Scientist: The target is the S4 domain-containing protein YaaA from Tissierellia: MEEIIIDTEFIKLDSLLKYAAVVQTGADAKFFISEGLVLVDGEVETRRGRKIYDGMTVKILADEEVNLIVKKR

The starting nanobody, numbered sequentially along its chain, is: QVQLVESGGGVVQPGRSLRLSCAASGFDVRYHGMGWYRQAPGKQRELVASIYASGSYTNYADSVKGRFTISRDNSKNTMYLQMNSLKPEDTAVYYCATVILRDGDAYDYWGQGTQVTVSS

The two are predicted to dock like this:
């Protein structure tokens, strides 16, 4: 479980994937999200603008599974 | 103000090593995903190596795997690229980059670049 620290109230899902360096471009973030390869709190999320708040978890089903938890500081 | 400054580029013979540095200011490298990119003349900029915001996972382009190592020193707020066994095809301007959050959106920030030339 990788801890991702944000200094904003939330982070949009596509921005989170870029911010954590899971993907390098918005196009790659959009691809993973639209293909159903991203779960927010255990449920598939296909909206790239989904707001992710403190304590929420995000799983990315890439070649190796990536598990993120967002923490607001 | 966010700023990234690359250094450590130069002209070297094939087979030699260089270590690039990316000194960061205006943010803490510990909490941001960062990467090294390169652009050779007439080619598109490409990812060389990246490190997750947590710092525990790294990714490399196939062409550099086993030769290049990304790392960072949180106490110096600096990211590094150790480049071993350099080849002429590694010749490029190398850039470091990061992503900064503003109002929940991600914005890309780039350094000025440092030239690496591998030639006999």
């Amino acid at each position: 479980m990788e801890e991702i620290i944000i200094d904003t109230e939330f982070i949009k899902l596509d921005s989170l994937l870029k911010y954590a360096a899971v993907v390098q471009t918005g196009a790659d973030a959009k691809f993973f999200i639209s293909e159903g390869l991203v779960l927010v709190d255990g449920e598939v999320e296909t909206r790239r603008g989904r707001k992710i708040y403190d304590g929420m978890t995000v799983k990315i089903l890439a070649d190796e599974e990536v598990n993120l938890i967002v923490k607001k500081r | 103000q966010v700023q990234l400054v690359e250094s450590g580029g130069g002209v070297v013979q094939p087979g030699r090593s260089l270590r690039l540095s990316c000194a960061a200011s205006g943010f803490d490298v510990r909490y941001h995903g960062m990467g090294w990119y390169r652009q050779a003349p007439g080619k598109q900029r490409e990812l060389v190596a990246s490190i997750y915001a947590s710092g525990s996972y790294t990714n490399y382009a196939d062409s550099v795997k086993g030769r290049f190592t990304i790392s960072r020193d949180n106490s110096k707020n600096t990211m590094y690229l150790q480049m071993n066994s350099l080849k002429p095809e590694d010749t490029a301007v190398y850039y470091c980059a990061t992503v900064i959050l503003r109002d929940g959106d991600a914005y890309d920030y780039w350094g000025q670049g440092t030239q690496v030339t591998v030639s006999s």

Colleague: All structures and outcomes here are computed predictions, not experimental measurements.

Scientist: The first trial is Y57R/L101V, in the binder's CDR2 and CDR3. How does it fare?

Colleague: It ranks better than the start and becomes the parent, the design that further mutations build on. Binder Y57 only grazes target E64, whereas R57 lies against target E2 and forms a salt bridge with it. The shorter V101 keeps leucine's contacts with target I11 and Y19 but gives up I6. Elsewhere, binder V99 gains contact with target K18, and binder Y37 loses its hydrogen bond to target Q24. The new charge pair plausibly helps, but this trial cannot separate the mutations.

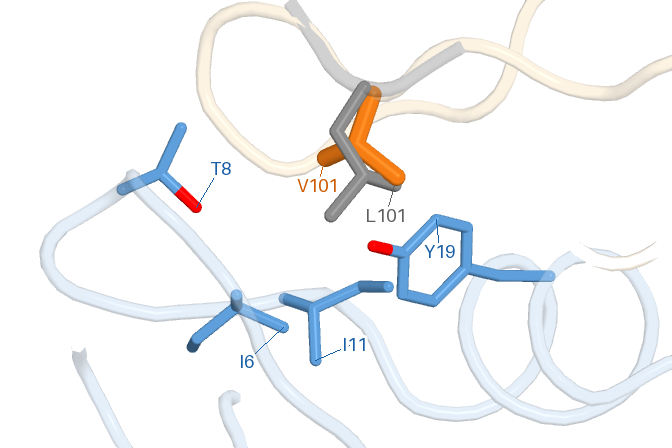
Binder L101V with target I6, T8, I11 and Y19, showing the old side chain in gray, the new in orange and target residues in blue. Here and below, any dashes link polar atoms that lie close in one sampled model; the description keeps to bonds found in a majority of the models.

Scientist: What about Y31I/V101F, in CDR1 and CDR3?

Colleague: That pair is predicted to be very damaging, so the parent stays. Binder I31 preserves tyrosine's contacts with target I5 and R73 and its backbone hydrogen bond to target Y19. Binder F101 reaches target I6 and T8 as well as I11 and Y19, and binder Y37 regains its bond to target Q24. These contacts alone don't explain the drop.

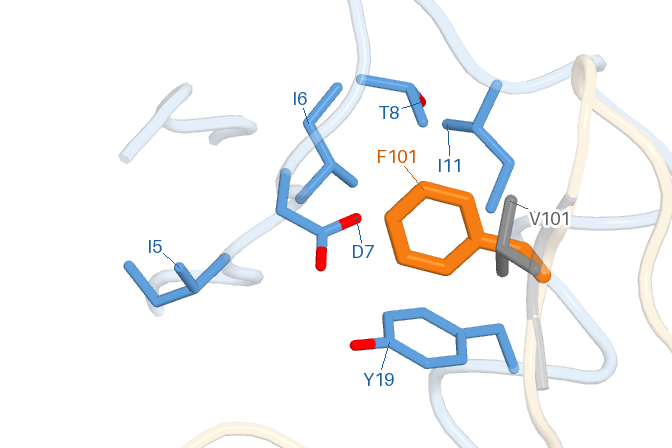
Binder V101F among target I6, T8, I11 and Y19.

Scientist: How does Y52N do, in CDR2?

Colleague: It is predicted to boost binding greatly and is carried forward. In the parent, binder Y52 only skims target E2, A20 and A21. N52 rests against E2 and hydrogen bonds to it. A compact amide that can donate to a carboxylate seems to suit this space better than a large, loosely engaged ring.

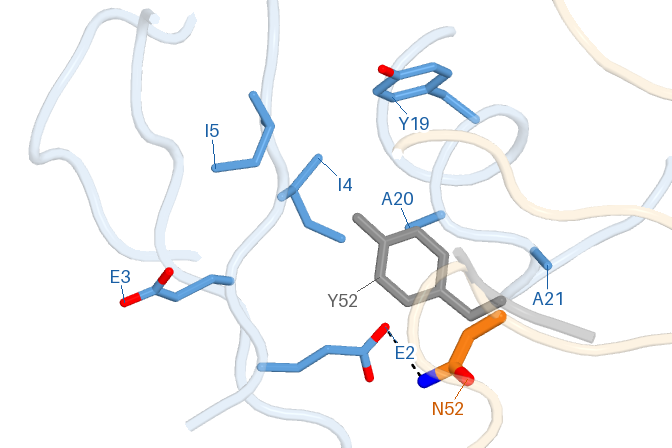
Binder Y52N near target E2, A20 and A21.

Scientist: And V101F by itself, on this new parent?

Colleague: It ranks far worse and is dropped. The ring again adds target I6 and T8 to valine's contacts with I11 and Y19, while binder A106 loses contact with target K18. This time phenylalanine alone is responsible. Its bulk may shift CDR3, so touching more of the target need not mean fitting it better.

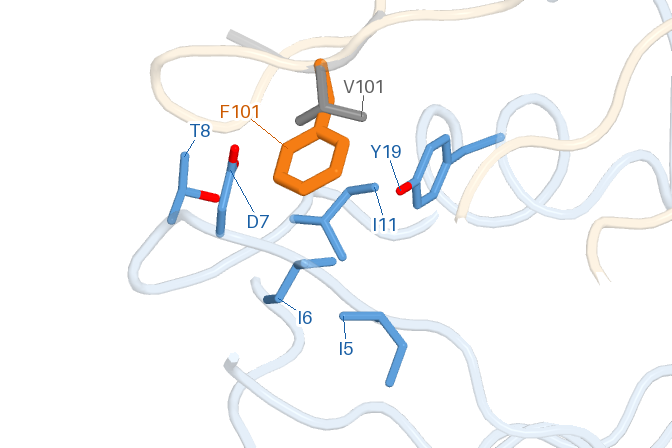
Binder V101F beside target I5 through T8, I11 and Y19.

Scientist: What happens with R57Y, which restores the starting residue?

Colleague: The reversion is computed to be strongly unfavorable. In the parent, binder R57 forms a salt bridge with target E2, hydrogen bonds to the backbone of target A20 and A21, and leans on target V66. Tyrosine holds no lasting contact. Binder G33 also loses its backbone bond to target Y19, and binder N52 and A106 lose packing against target E2 and K18, respectively. Arginine, which stays, appears to anchor the region through its reach, charge and hydrogen bond donors.

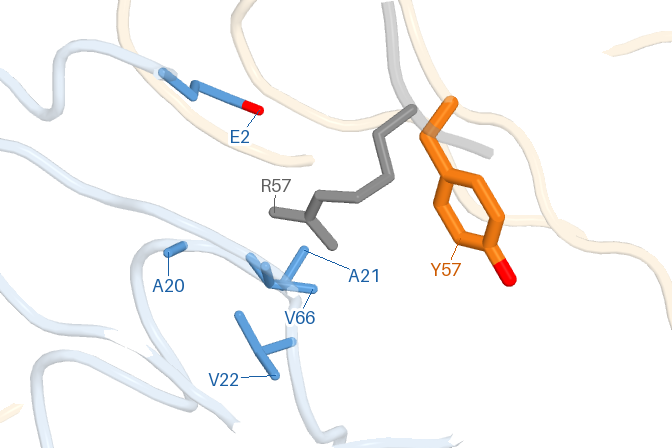
Binder R57Y with target E2, A20, A21 and V66.

Scientist: How does CDR2 respond to N52L/R57F?

Colleague: Predicted binding diminishes sharply, and neither mutation is kept. Binder L52 touches target E2 and A21 but cannot make asparagine's side-chain hydrogen bond, and F57 retains none of arginine's contacts. Binder S54 and S56 pick up hydrogen bonds to target E2, evidently without making up the difference. Hydrophobic side chains seem a poor match for this carboxylate and the nearby backbone, though leucine's own share is unknown.

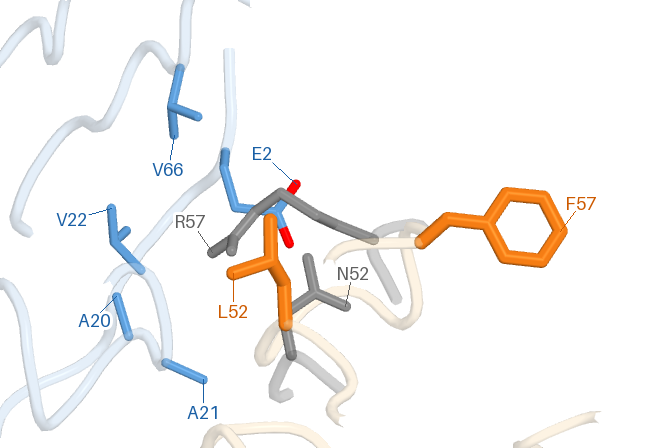
Binder N52L/R57F alongside target E2, A20, A21 and V66.

Scientist: What comes of Y31F/D105E, in CDR1 and CDR3?

Colleague: The pair is predicted to be tolerated, ranking level with the parent, which is retained. Binder F31 loses tyrosine's hydrogen bond to target R73 but still contacts I5 and R73 and bonds through its backbone to target Y19. Binder E105 maintains aspartate's packing and salt bridge with target K12. The backbone bond between binder G33 and target Y19 disappears. The hydroxyl at 31 and the exact length of the acid at 105 both look dispensable.

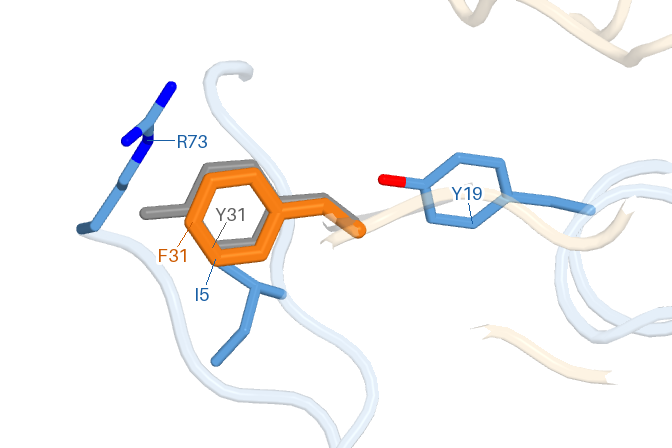
Binder Y31F with target I5, Y19 and R73.

Scientist: What does S56R do in CDR2?

Colleague: It ranks about the same and is not adopted. Neither serine nor arginine at binder position 56 engages the target consistently, although binder G33 again loses its bond to target Y19. Extra positive charge in this loop apparently offers little unless it reaches a partner.

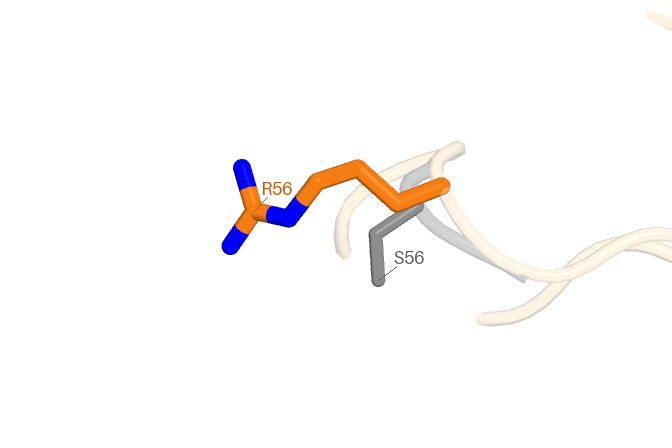
Binder S56R, with no target residue close enough to be drawn.

Scientist: And G33P, in CDR1?

Colleague: It is computed to be neutral, leaving the parent in place. Proline has no backbone NH, and it trades glycine's backbone hydrogen bond with target Y19 for packing against the same residue. Binder N52 no longer nestles against target E2, nor binder V99 against target K18. The gains and losses may roughly cancel.

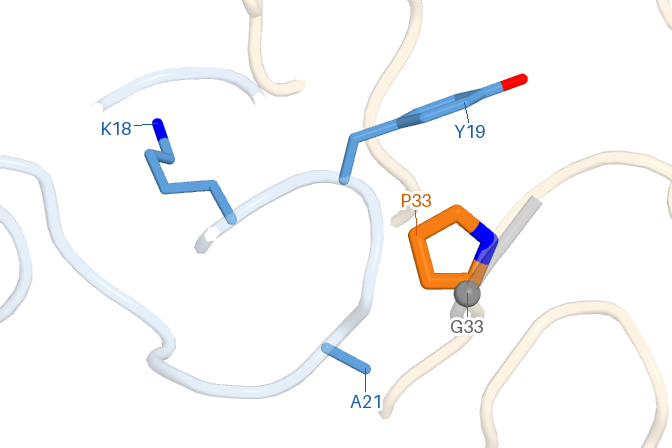
Binder G33P next to target K18, Y19 and A21.

Scientist: Where does V101T/G104N, all within CDR3, rank?

Colleague: Far worse than the parent, so it is discarded. Binder T101 still touches target Y19 but loses I11. Binder N104 meets target F10, replacing glycine's backbone-to-backbone hydrogen bond with target K12. Binder D105 and A106 lose packing against target K12 and K18, and binder G33 loses its bond to target Y19. A polar group may suit the hydrophobic patch poorly, or replacing glycine may reshape the loop; either could be responsible.

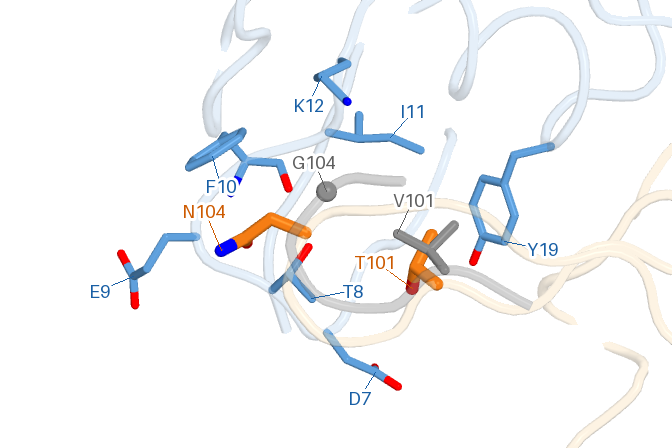
Binder V101T/G104N with target F10, I11, K12 and Y19.

Scientist: What is the prediction for N52R?

Colleague: It is computed to be highly unfavorable, and asparagine stays. Binder R52 replaces the hydrogen bond to target E2 with a salt bridge and also touches target A21 and V66. Binder S54 engages E2 too. However, binder R57 loses its bridge to E2 and its bonds to the target backbone at A20 and A21, pairing with target E64 instead. The new arginine seems to displace a better-placed one.

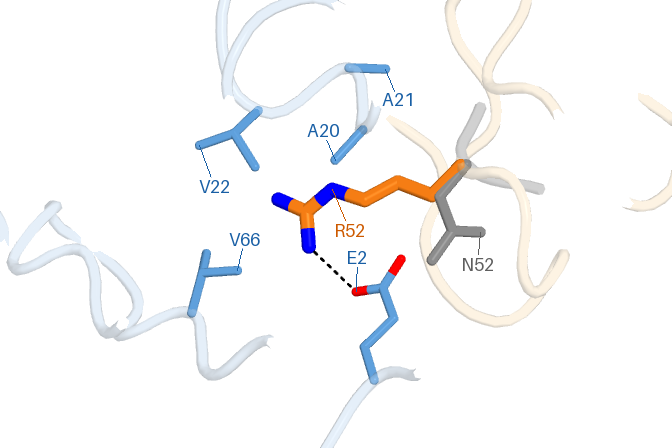
Binder N52R near target E2, A20, A21 and V66.

Scientist: How about R57H/D103L, in CDR2 and CDR3?

Colleague: This trial is predicted to diminish binding greatly and is set aside. Binder H57 sustains none of arginine's contacts with target E2, A20, A21 and V66. Binder position 103 only brushes target T8 and F10, as either aspartate or leucine. Binder G33, N52 and V99 also lose interactions. Histidine, shorter and mostly uncharged, is the likelier cause, although it isn't tested alone.

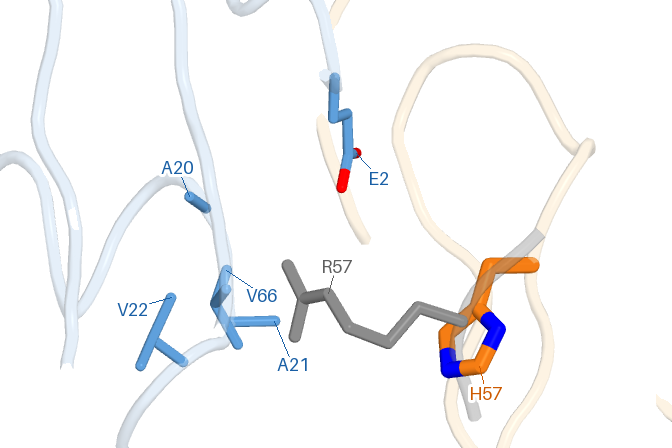
Binder R57H beside target E2, A20, A21 and V66.

Scientist: What does V29F/G33P give in CDR1?

Colleague: The combination is predicted to be advantageous and becomes the parent. Binder P33 sits against target Y19 and A21 in place of glycine's backbone bond. Position 29 has no persistent target contact before or after, but neighboring binder D28 gains packing and a salt bridge with target R73. Binder N52 and V99 lose the same packing as with proline alone. Since G33P alone is neutral, F29 probably contributes indirectly, perhaps by repositioning the loop together with proline.

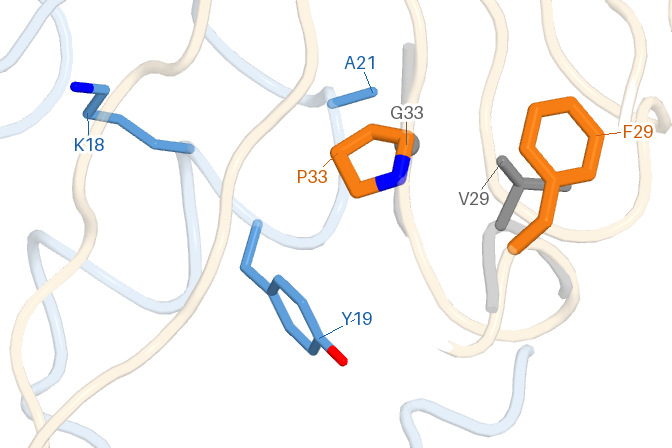
Binder V29F/G33P with target K18, Y19 and A21.

Scientist: And S50M, in CDR2?

Colleague: The ranking is essentially unchanged, so serine remains. Binder S50 hydrogen bonds to target Q24, whereas methionine lies against target A21 and V23. Binder Y37 also loses its bond to Q24. Added nonpolar contact seems to offset the lost polar interactions.

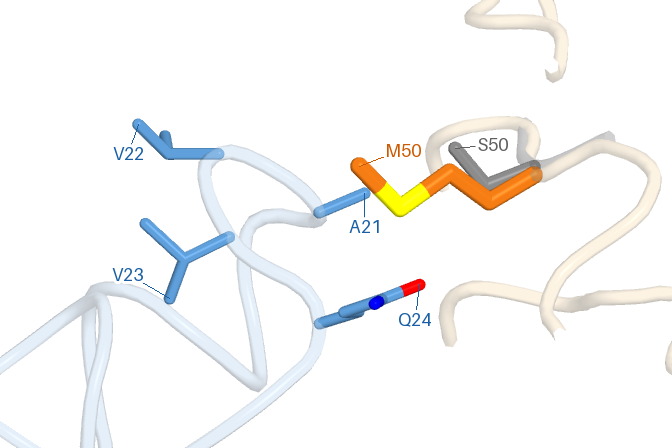
Binder S50M alongside target A21, V22, V23 and Q24.

Scientist: How does R57Y/V101D compare with the parent?

Colleague: It ranks worse and is not kept. Binder Y57 merely grazes target A21, giving up arginine's network. Target E2 loses its hydrogen bond from binder N52 and gains bonds from binder S54 and S56. Binder D101 exchanges target I11 for I6, still touches Y19, and hydrogen bonds to target T8, Y19 and the backbone of D7, but sits near D7's negative charge. Because R57Y alone is very damaging in an earlier parent, aspartate's own effect is unclear.

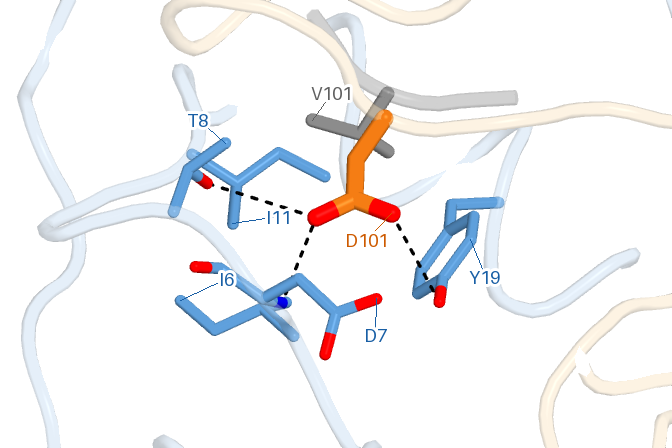
Binder V101D among target I6, D7, T8, I11 and Y19.

Scientist: What about R57S/D108G, in CDR2 and CDR3?

Colleague: Together they are predicted to be severely damaging, and the parent stands. Binder S57 loses arginine's hold on target E2, A20, A21 and V66, while binder G108 loses aspartate's salt bridge with target K18. Neither small residue finds a stable replacement contact. Removing charge pairs from both loops probably explains the fall, but their shares can't be separated.

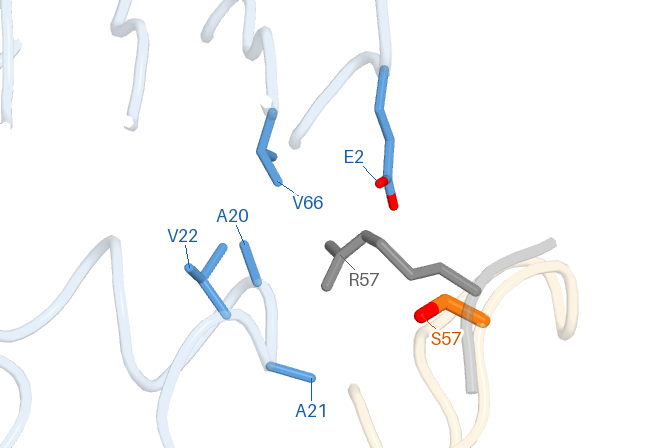
Binder R57S with target E2, A20, A21 and V66.

Scientist: Which design is best overall?

Colleague: The one carrying V29F/G33P/Y52N/Y57R/L101V, which ranks far better than the start and has a confidently predicted interface: QVQLVESGGGVVQPGRSLRLSCAASGFDFRYHPMGWYRQAPGKQRELVASINASGSRTNYADSVKGRFTISRDNSKNTMYLQMNSLKPEDTAVYYCATVIVRDGDAYDYWGQGTQVTVSS

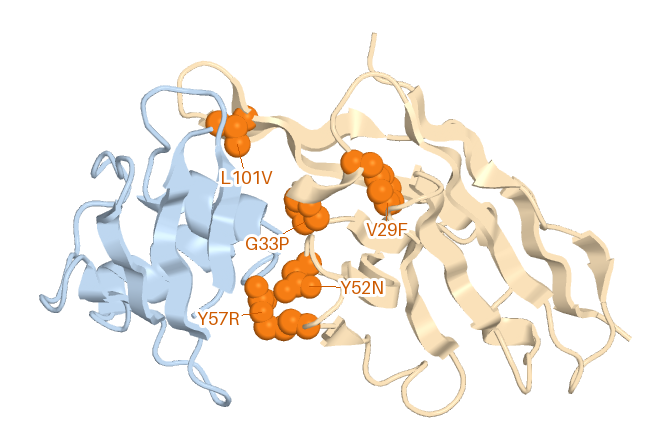
The final complex, with the target pale blue, the binder pale orange and side chains that differ from the start as orange spheres.

Scientist: So what does this target want from a binder?

Colleague: Most clearly, the predictions favor arginine at binder position 57, reaching target E2 and the backbone of A20 and A21, with a compact hydrogen bond donor, asparagine, at binder 52.

Around target Y19, they favor modest nonpolar side chains, binder V99 and V101, with V101 also meeting target I11. In CDR1 they favor P33 together with F29, and accept tyrosine or phenylalanine at 31 against target I5 and R73. The best design also keeps binder G104 and an acid at 105 facing target K12, binder A106 against target S15, and binder D108 paired with target K18, though their individual importance is untested.

The predictions argue against replacing binder R57, putting tyrosine or a competing arginine at 52, placing phenylalanine at 101, or combining T101 with N104. Added contacts or charges seem to help only when they leave the existing anchors in place.